# Substitutions in a minibinder against a GatB/YqeY domain protein

The target is a GatB/YqeY domain-containing protein from the Microgenomates group, possibly one domain of it: MLIEKVRTDLYQATKARDLPRVRALRMLISSLEYLEKRGSQVTTEDEMAAVKLEIKKRKEAIEAFGQVGEQERVKDEEDEMKVLMEYMPEQVGEDEVRKVVKEVVGEAGEGVNKGMVIGKVIGKIGKEKVDGNLVARIVNELVK

The starting design is an 81-residue minibinder: MSDRELARLLDEMLRMFDRFVRRYRSSGDPDRLIRAFVIVFRYEFRRHGVDDDDFERFLSYLAQKYPDHPRAVFRLREFFR

Modelled complex:
Amino acid sequence: MLIEKVRTDLYQATKARDLPRVRALRMLISSLEYLEKRGSQVTTEDEMAAVKLEIKKRKEAIEAFGQVGEQERVKDEEDEMKVLMEYMPEQVGEDEVRKVVKEVVGEAGEGVNKGMVIGKVIGKIGKEKVDGNLVARIVNELVK
Amino acid sequence: MSDRELARLLDEMLRMFDRFVRRYRSSGDPDRLIRAFVIVFRYEFRRHGVDDDDFERFLSYLAQKYPDHPRAVFRLREFFR
């Protein structure tokens, strides 16, 4: 389970006084514990989606800190984001997404809408292995 | 969250708010600046486990500490929702 690895890594980061790593992993653990408390069985896909969400939050914060002139915070958040990226599975690239989009469209035939295609593509690839915005962009390009 | 940890968070947020107020006065696009600070404040509070009731208490404290900037506090509350 990812949460067990993250807990171990947090303990080691604390002993090493690696503060950016400690801050990043505390937030990730909080997100993973929240998933467990929702009463559903937590899958690997759910765990990786939580990592992606934490990375997305940092990207948004980096932009906001930059806008308010908090450049030291920008650097801090970038360091935390790099830690979180260590937990990401290898991501599927644009060429593979295009291939899967074409497969889904070909399987669905007439009457399929973009939302259905996007959902099926993400389901086939695994939501933890692909950026939903990339899928949406490619679907918009190929489904008119 | 311990009282000491909360006090440190509040001090950090007060310093950030003070810098915000100075930029807000001279901003050519104050709504964009407010939205960025809402994102920043929400992000900081979530990472420290601060809930909406604690956020409202923080805004009330800001209003007391910075009585000359009621519009900035009001706008933060307005965009936070």
């Amino acid at each position: 389970m990812l949460i067990e690895k993250v807990r171990t890594d947090l303990y080691q980061a604390t002993k090493a006084r690696d503060l950016p790593r400690v801050r990043a992993l505390r937030m990730l653990i909080s997100s993973l514990e929240y998933l467990e408390k929702r009463g559903s069985q937590v899958t690997t896909e759910d765990e990786m989606a939580a990592v992606k969400l934490e990375i997305k939050k940092r990207k948004e914060a980096i932009e906001a800190f930059g806008q308010v002139g908090e450049q030291e915070r920008v650097k801090d958040e970038e360091d935390e984001m790099k830690v979180l990226m260590e937990y990401m599975p290898e991501q599927v690239g644009e060429d593979e997404v295009r291939k899967v989009v074409k497969e889904v469209v070909g399987e669905a035939g007439e009457g399929v809408n973009k939302g259905m295609v996007i959902g099926k593509v993400i389901g086939k690839i695994g939501k933890e292995k692909v950026d939903g915005n990339l899928v949406a962009r490619i679907v918009n390009e190929l489904v008119k | 969250m311990s009282d000491r940890e909360l006090a440190r968070l509040l001090d950090e947020m007060l310093r950030m708010f003070d810098r915000f107020v100075r930029r807000y006065r001279s901003s050519g696009d104050p709504d964009r600046l407010i939205r960025a600070f809402v994102i920043v404040f929400r992000y900081e509070f979530r990472r420290h486990g601060v809930d909406d009731d604690d956020f409202e208490r923080f805004l009330s404290y800001l209003a007391q500490k910075y009585p000359d900037h009621p519009r900035a506090v009001f706008r933060l509350r307005e965009f936070f929702r």

The site is mostly helical. On the target, A61, A64, F65 and V68 form a nonpolar patch, bordered by acidic E70, E77 and E80 and basic K57, R58 and R73. The binder meets it with helices 1 and 2.

Structures and outcomes alike are in silico predictions, with binding judged from a model's interface score rather than measured. Each round makes substitutions in the parent sequence, the best binder so far, and is compared with it.

## Round 1: Positions 12, 36, 43 and 46

The substitutions are E to N at position 12, A to L at 36, Y to K at 43 and R to Q at 46. Predicted affinity is about level, and the parent sequence stays.

Binder N12 loses the salt bridge to target R73, while L36 trades target Q67 for E63. Binder Y43 lies against target K57, R58, A61 and F65 and hydrogen-bonds to E77. Lysine keeps F65 and pairs with E77 and E80, but brings a positive charge near R58. Position 46 makes no lasting contact either way. Gains and losses may cancel.

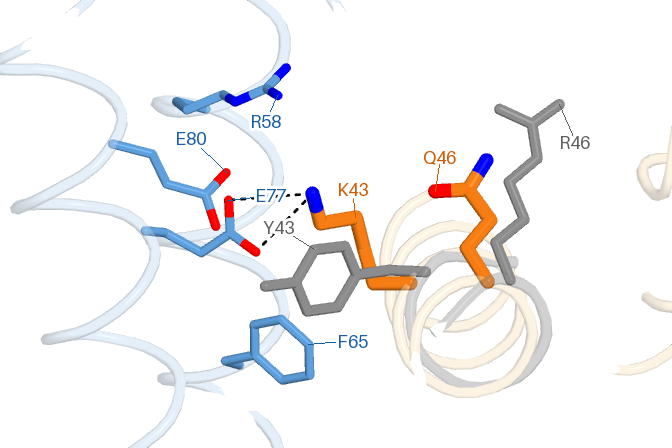
Y to K at position 43 and R to Q at 46 near target R58, F65, E77 and E80, with the old binder laid onto the new pose (old side chains gray, new orange, target residues blue). Only one of the repeated predictions is pictured each time, with dashes for its possible hydrogen bonds; the discussion ignores those that don't recur across predictions.

## Round 2: Positions 23, 32, 37 and 47

With R to G at position 23, R to W at 32, F to Y at 37 and R to E at 47, the variant is predicted to bind worse.

The model cannot place it reliably, so explanations rest on the parent sequence. There, binder R23 hydrogen-bonds to the backbone of target Q67 and V68, which a glycine with no side chain cannot reproduce. Binder R47 pairs with target E77 and E80, which would probably repel a glutamate.

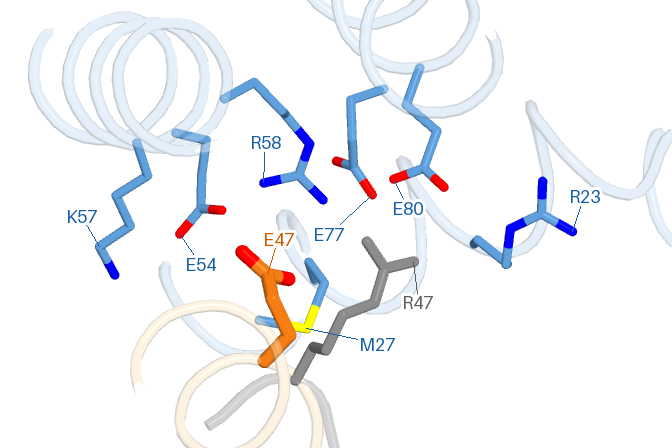
R to E at position 47, laid onto the earlier pose, near target M27, R58, E77 and E80.

## Round 3: Positions 23, 32 and 37

This round combines R to E at position 23, R to L at 32 and F to Y at 37. It is inferior by the score, and its placement is uncertain.

Binder R47 is intact, so the other positions suffice for a decline. Glutamate cannot donate the hydrogen bonds of binder R23, and tyrosine adds a hydroxyl where F37 rests on nonpolar target V68. Either seems more costly than losing R32, which only grazes target Q67.

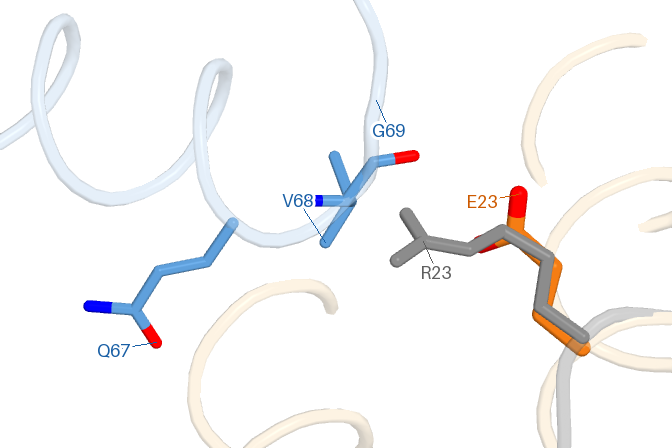
R to E at position 23, laid onto the earlier pose, beside target Q67, V68 and G69.

## Round 4: Position 44

The sole substitution is E to L at position 44, in helix 2. Predicted affinity rises, and the variant becomes the parent sequence.

The glutamate forms a salt bridge with target R73, but also sits against F65 and close to the like charge of E77. Leucine keeps the F65 contact without the charge, and binder M16 now reaches target R73. A nonpolar partner for the ring and relief from repulsion apparently outweigh the lost salt bridge.

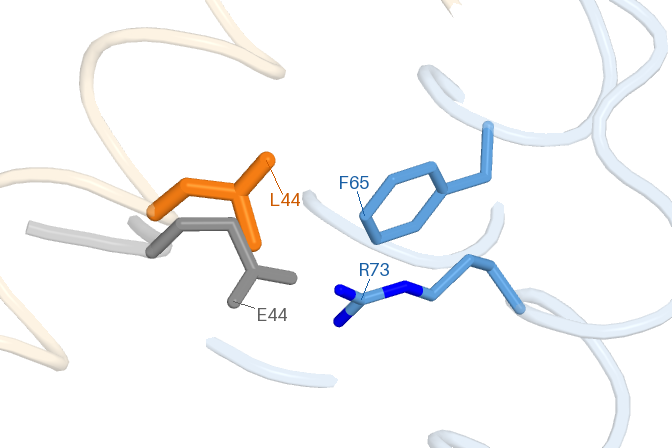
E to L at position 44, beside target F65 and R73.

## Round 5: Positions 36, 43 and 47

A to K at position 36, Y to D at 43 and R to L at 47 make the design much less likely to bind, by the model.

No dependable pose emerges. Aspartate would replace the broad ring of binder Y43 with a negative charge near target E77, while leucine gives up the salt bridges to E77 and E80. The target's acidic pair plausibly loses both its partners at once.

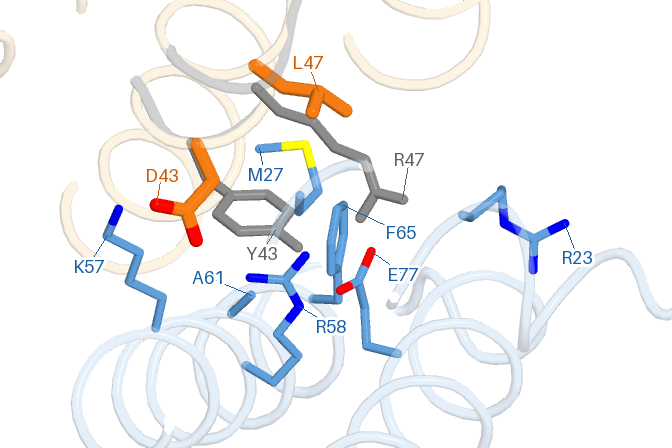
Y to D at position 43 and R to L at 47, laid onto the earlier pose, near target M27, R58, F65 and E77.

## Round 6: Positions 12, 19, 23 and 43

The variant carries E to I at position 12, R to P at 19, R to F at 23 and Y to H at 43. It is predicted to bind far worse.

Its position on the target is unresolved. Helix 1 loses the side chains that pair with target R73 and E70 and bond to the backbone at V68. Proline may also distort that helix, so little can be inferred about the histidine.

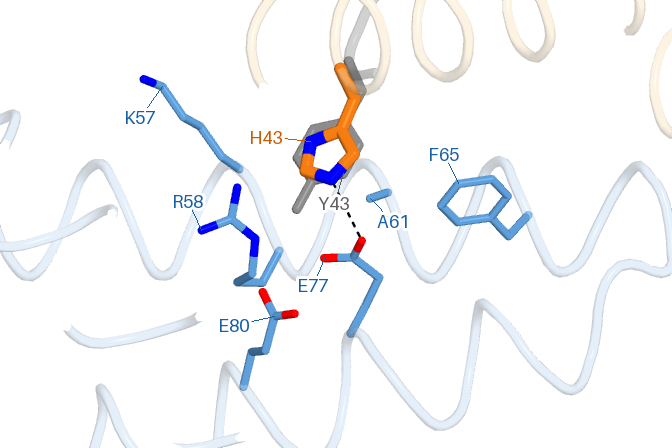
Y to H at position 43, with target K57, R58, A61, F65, E77 and E80.

## Round 7: Positions 12, 19 and 37

After E to L at position 12, R to F at 19 and F to L at 37, predicted affinity falls sharply.

The model finds no convincing arrangement. Nonpolar side chains cannot keep the salt bridges from binder E12 to target R73 and binder R19 to target E70. Round 1 tolerates losing the first, which casts more suspicion on position 19 or the smaller side chain at 37.

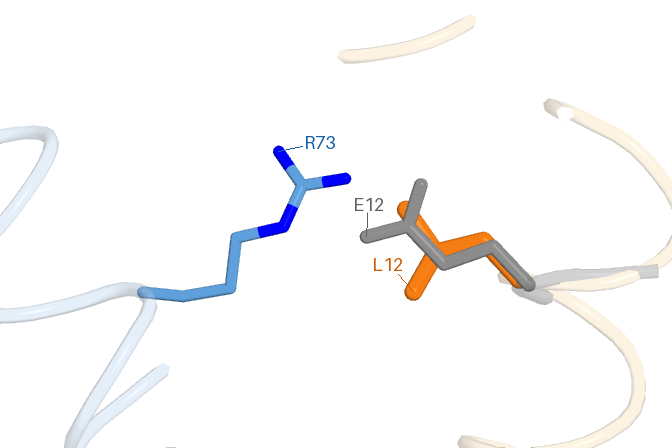
E to L at position 12, laid onto the earlier pose, opposite target R73.

## Round 8: Positions 11, 22 and 77

D to A at position 11, R to K at 22 and R to M at 77 give a design that is superior by the score. All three are carried forward.

None of these residues, in helices 1 and 4, holds a contact with the target before or after. Binder L33 newly meets target V68, but the contacts do not otherwise explain the gain. An indirect effect on the fold is possible.

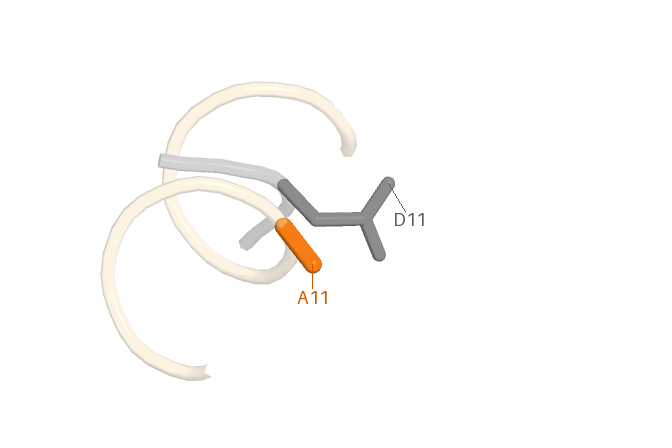
D to A at position 11, with no target residue close enough to be drawn.

## Round 9: Positions 32, 33, 44 and 47

Here the substitutions are R to K at position 32, L to A at 33, L to F at 44 and R to Y at 47. The variant is far inferior by the score.

Without a trustworthy pose, several causes remain open. Alanine shortens the binder side chain touching target V68, phenylalanine may crowd target F65, and tyrosine offers no positive charge to target E77 and E80.

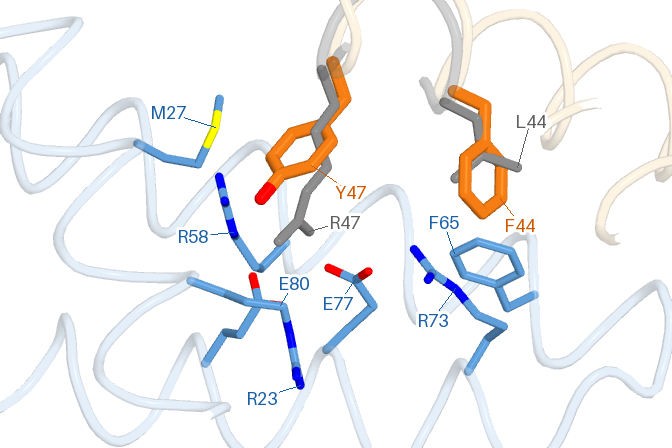
R to Y at position 47 and L to F at 44, laid onto the earlier pose, near target F65, R73, E77 and E80.

## Round 10: Positions 39, 47, 51 and 55

The next variant has I to V at position 39, R to K at 47, D to S at 51 and F to L at 55. It is predicted to bind better and replaces the parent sequence.

Binder V39 still rests on target A64. Binder K47 keeps the contact with target M27 and both salt bridges, but no longer lies near the target's R23, which may ease repulsion. Positions 51 and 55 lie off the interface, and no single substitution can be credited.

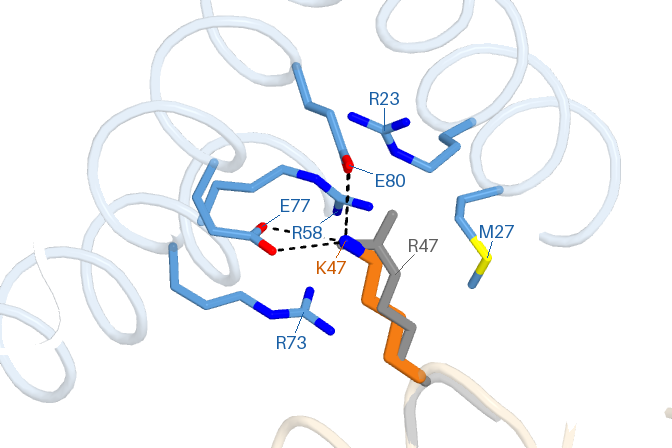
R to K at position 47, among target R23, M27, R58, R73, E77 and E80.

## Round 11: Positions 12, 32 and 43

With E to D at position 12, R to S at 32 and Y to H at 43, the design is less likely to bind, by the model.

Binder D12 still pairs with target R73, and S32 still brushes Q67. Binder H43 keeps target A61, F65 and the hydrogen bond to E77, exchanging K57 for R58. Binder R46 gains a salt bridge with target E54 but approaches the like charge of K57. The smaller ring may fill the site less well, though these contacts offer no clear explanation.

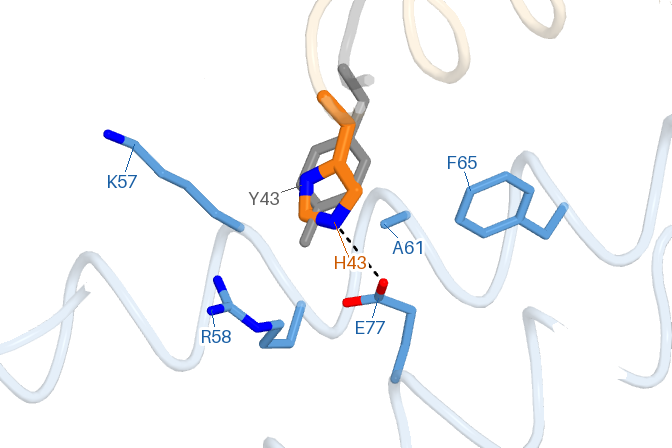
Y to H at position 43, against target K57, R58, A61, F65 and E77.

## Round 12: Positions 19, 23 and 44

This round brings R to Y at position 19, R to N at 23 and L to V at 44. Predicted affinity falls steeply.

Binder Y19 lies on target V68 and gives up the salt bridge with E70. Binder N23 loses what is by now only a faint contact with V68, while V44 still touches target F65. The lost charge pair is the most visible suspect, although valine is also shorter than leucine and less suited to a helix.

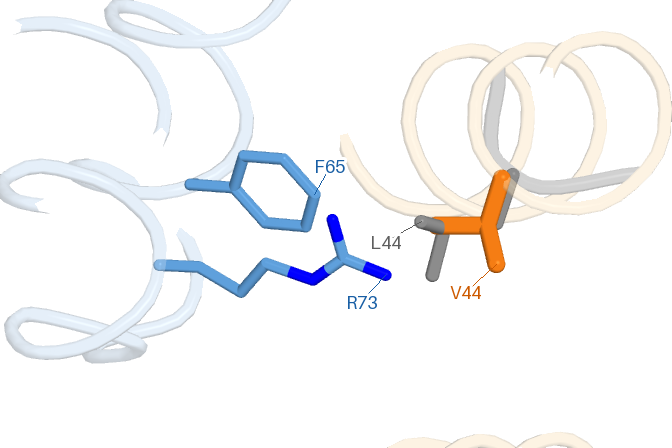
L to V at position 44, beside target F65 and R73.

## Round 13: Positions 4, 25, 40 and 72

R to E at position 4, R to K at 25, V to A at 40 and A to V at 72 make the design more likely to bind, by the model. All four enter the parent sequence.

Only position 40 touches the target, where alanine keeps F65 and releases A64. New contacts join binder F20 to target V68 and binder L44 to target R73, and binder R32 hydrogen-bonds to target Q67. The smaller residue may let the helices settle closer, but the three substitutions off the interface could also contribute.

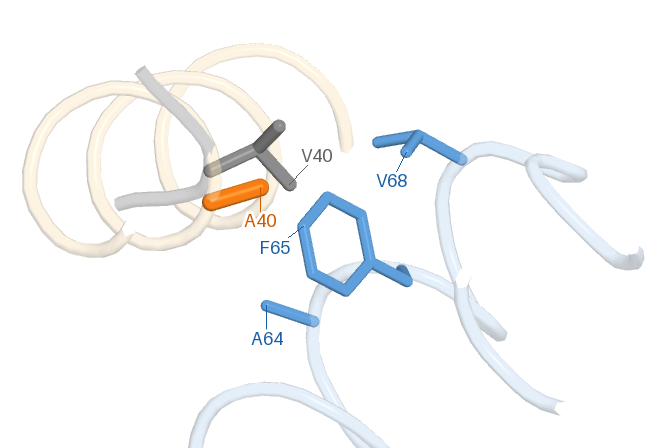
V to A at position 40, facing target A64, F65 and V68.

## Round 14: Positions 12, 36, 44 and 47

Combining E to D at position 12, A to F at 36, L to I at 44 and K to L at 47 yields a variant predicted to bind much worse.

The model cannot settle on a pose. Leucine at 47 again removes the charge facing target E77 and E80. Phenylalanine may be too bulky beside target Q67, although round 1 accommodates leucine there, and isoleucine reshapes the side chain lying on target F65 and R73.

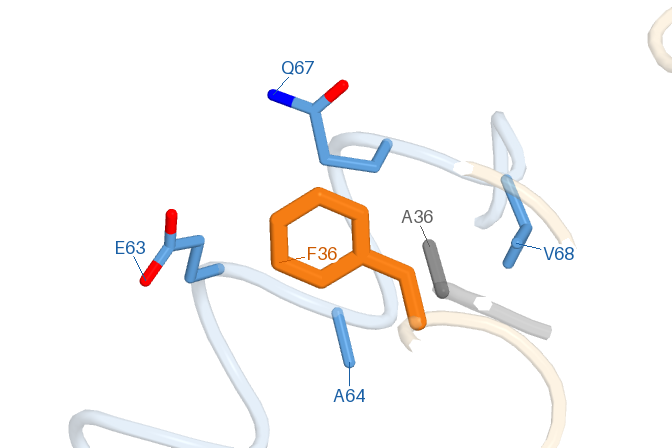
A to F at position 36, near target E63, A64, Q67 and V68.

## Round 15: Positions 19, 36, 40 and 47

The substitutions are R to K at position 19, A to D at 36, A to I at 40 and K to Y at 47. By the score, the result is greatly inferior.

No reliable complex is predicted. Lysine could in principle still pair with target E70, whereas tyrosine cannot form salt bridges with E77 and E80. Aspartate puts a charge at the edge of the nonpolar patch, and isoleucine may crowd target F65.

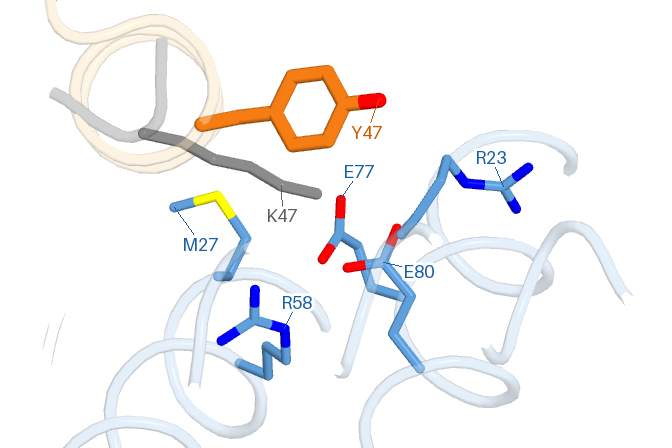
K to Y at position 47, laid onto the earlier pose, near target M27, R58, E77 and E80.

## Round 16: Positions 23, 32, 37 and 39

With R to T at position 23, R to D at 32, F to M at 37 and V to I at 39, predicted affinity drops a long way.

The pose is again uncertain. In the parent sequence, binder R23 hydrogen-bonds to the backbone of target V68 and binder R32 to target Q67, and the shorter replacements probably reach neither. Binder F37 hardly meets the target but may support the fold. Isoleucine at 39 is a weaker suspect, since earlier parent sequences carry it.

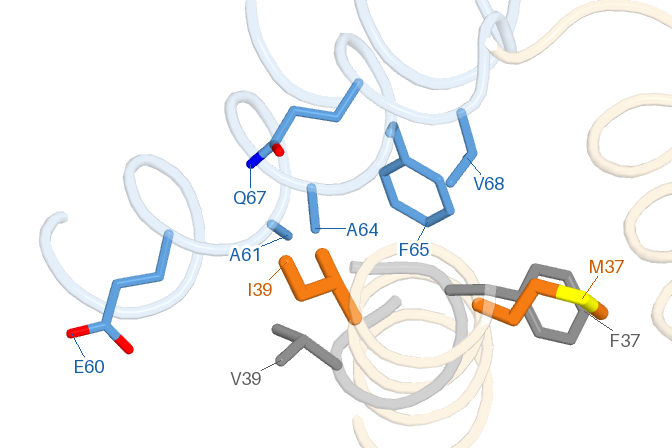
V to I at position 39 and F to M at 37, laid onto the earlier pose, near target A61, A64, F65 and V68.

## What the target wants from a binder

The best design comes from round 13 and accumulates the substitutions of rounds 4, 8, 10 and 13. It is predicted to bind far better than the start, with a confidently modelled interface: MSDEELARLLAEMLRMFDRFVKRYKSSGDPDRLIRAFVVAFRYLFRKHGVSDDDLERFLSYLAQKYPDHPRVVFRLMEFFR

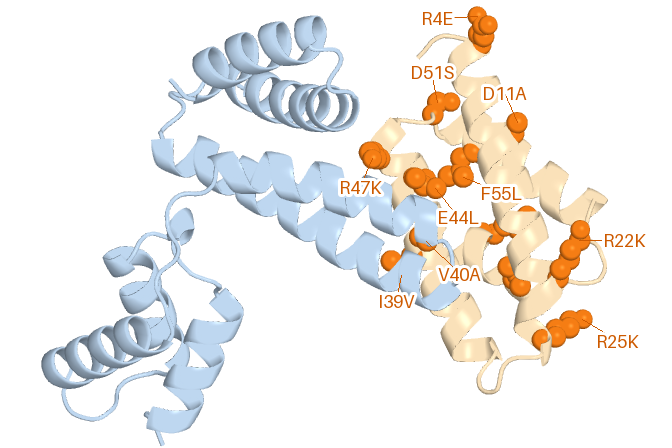
The final complex, with the target pale blue, the binder pale orange and the side chains that differ from the start as orange spheres.

The predictions favor a nonpolar center on helix 2. Leucine at position 44, against target F65 and R73, is the only substitution shown to help on its own. Small residues at 36, 39 and 40 lie against target Q67, A64 and F65, and tyrosine at 43 spans the surface from target K57 to E77. Lysine at 43 appears tolerable, while variants with histidine or aspartate score lower.

Around this center, the predictions favor complementary charges and long hydrogen-bond donors. These are lysine or arginine at 47 for target E77 and E80, arginine at 19 for target E70, and arginines at 23 and 32 for the target's V68 backbone and Q67. Glutamate at 12 pairs with target R73 but seems less essential. On helix 1, M16 and F20 add packing against target E70 and V68.

The model argues against glutamate at 44, loss of the positive charge at 47, and replacement of binder R19, R23, R32 or F37. All but the first of these warnings rest on combined substitutions, so the cost of each alone remains uncertain.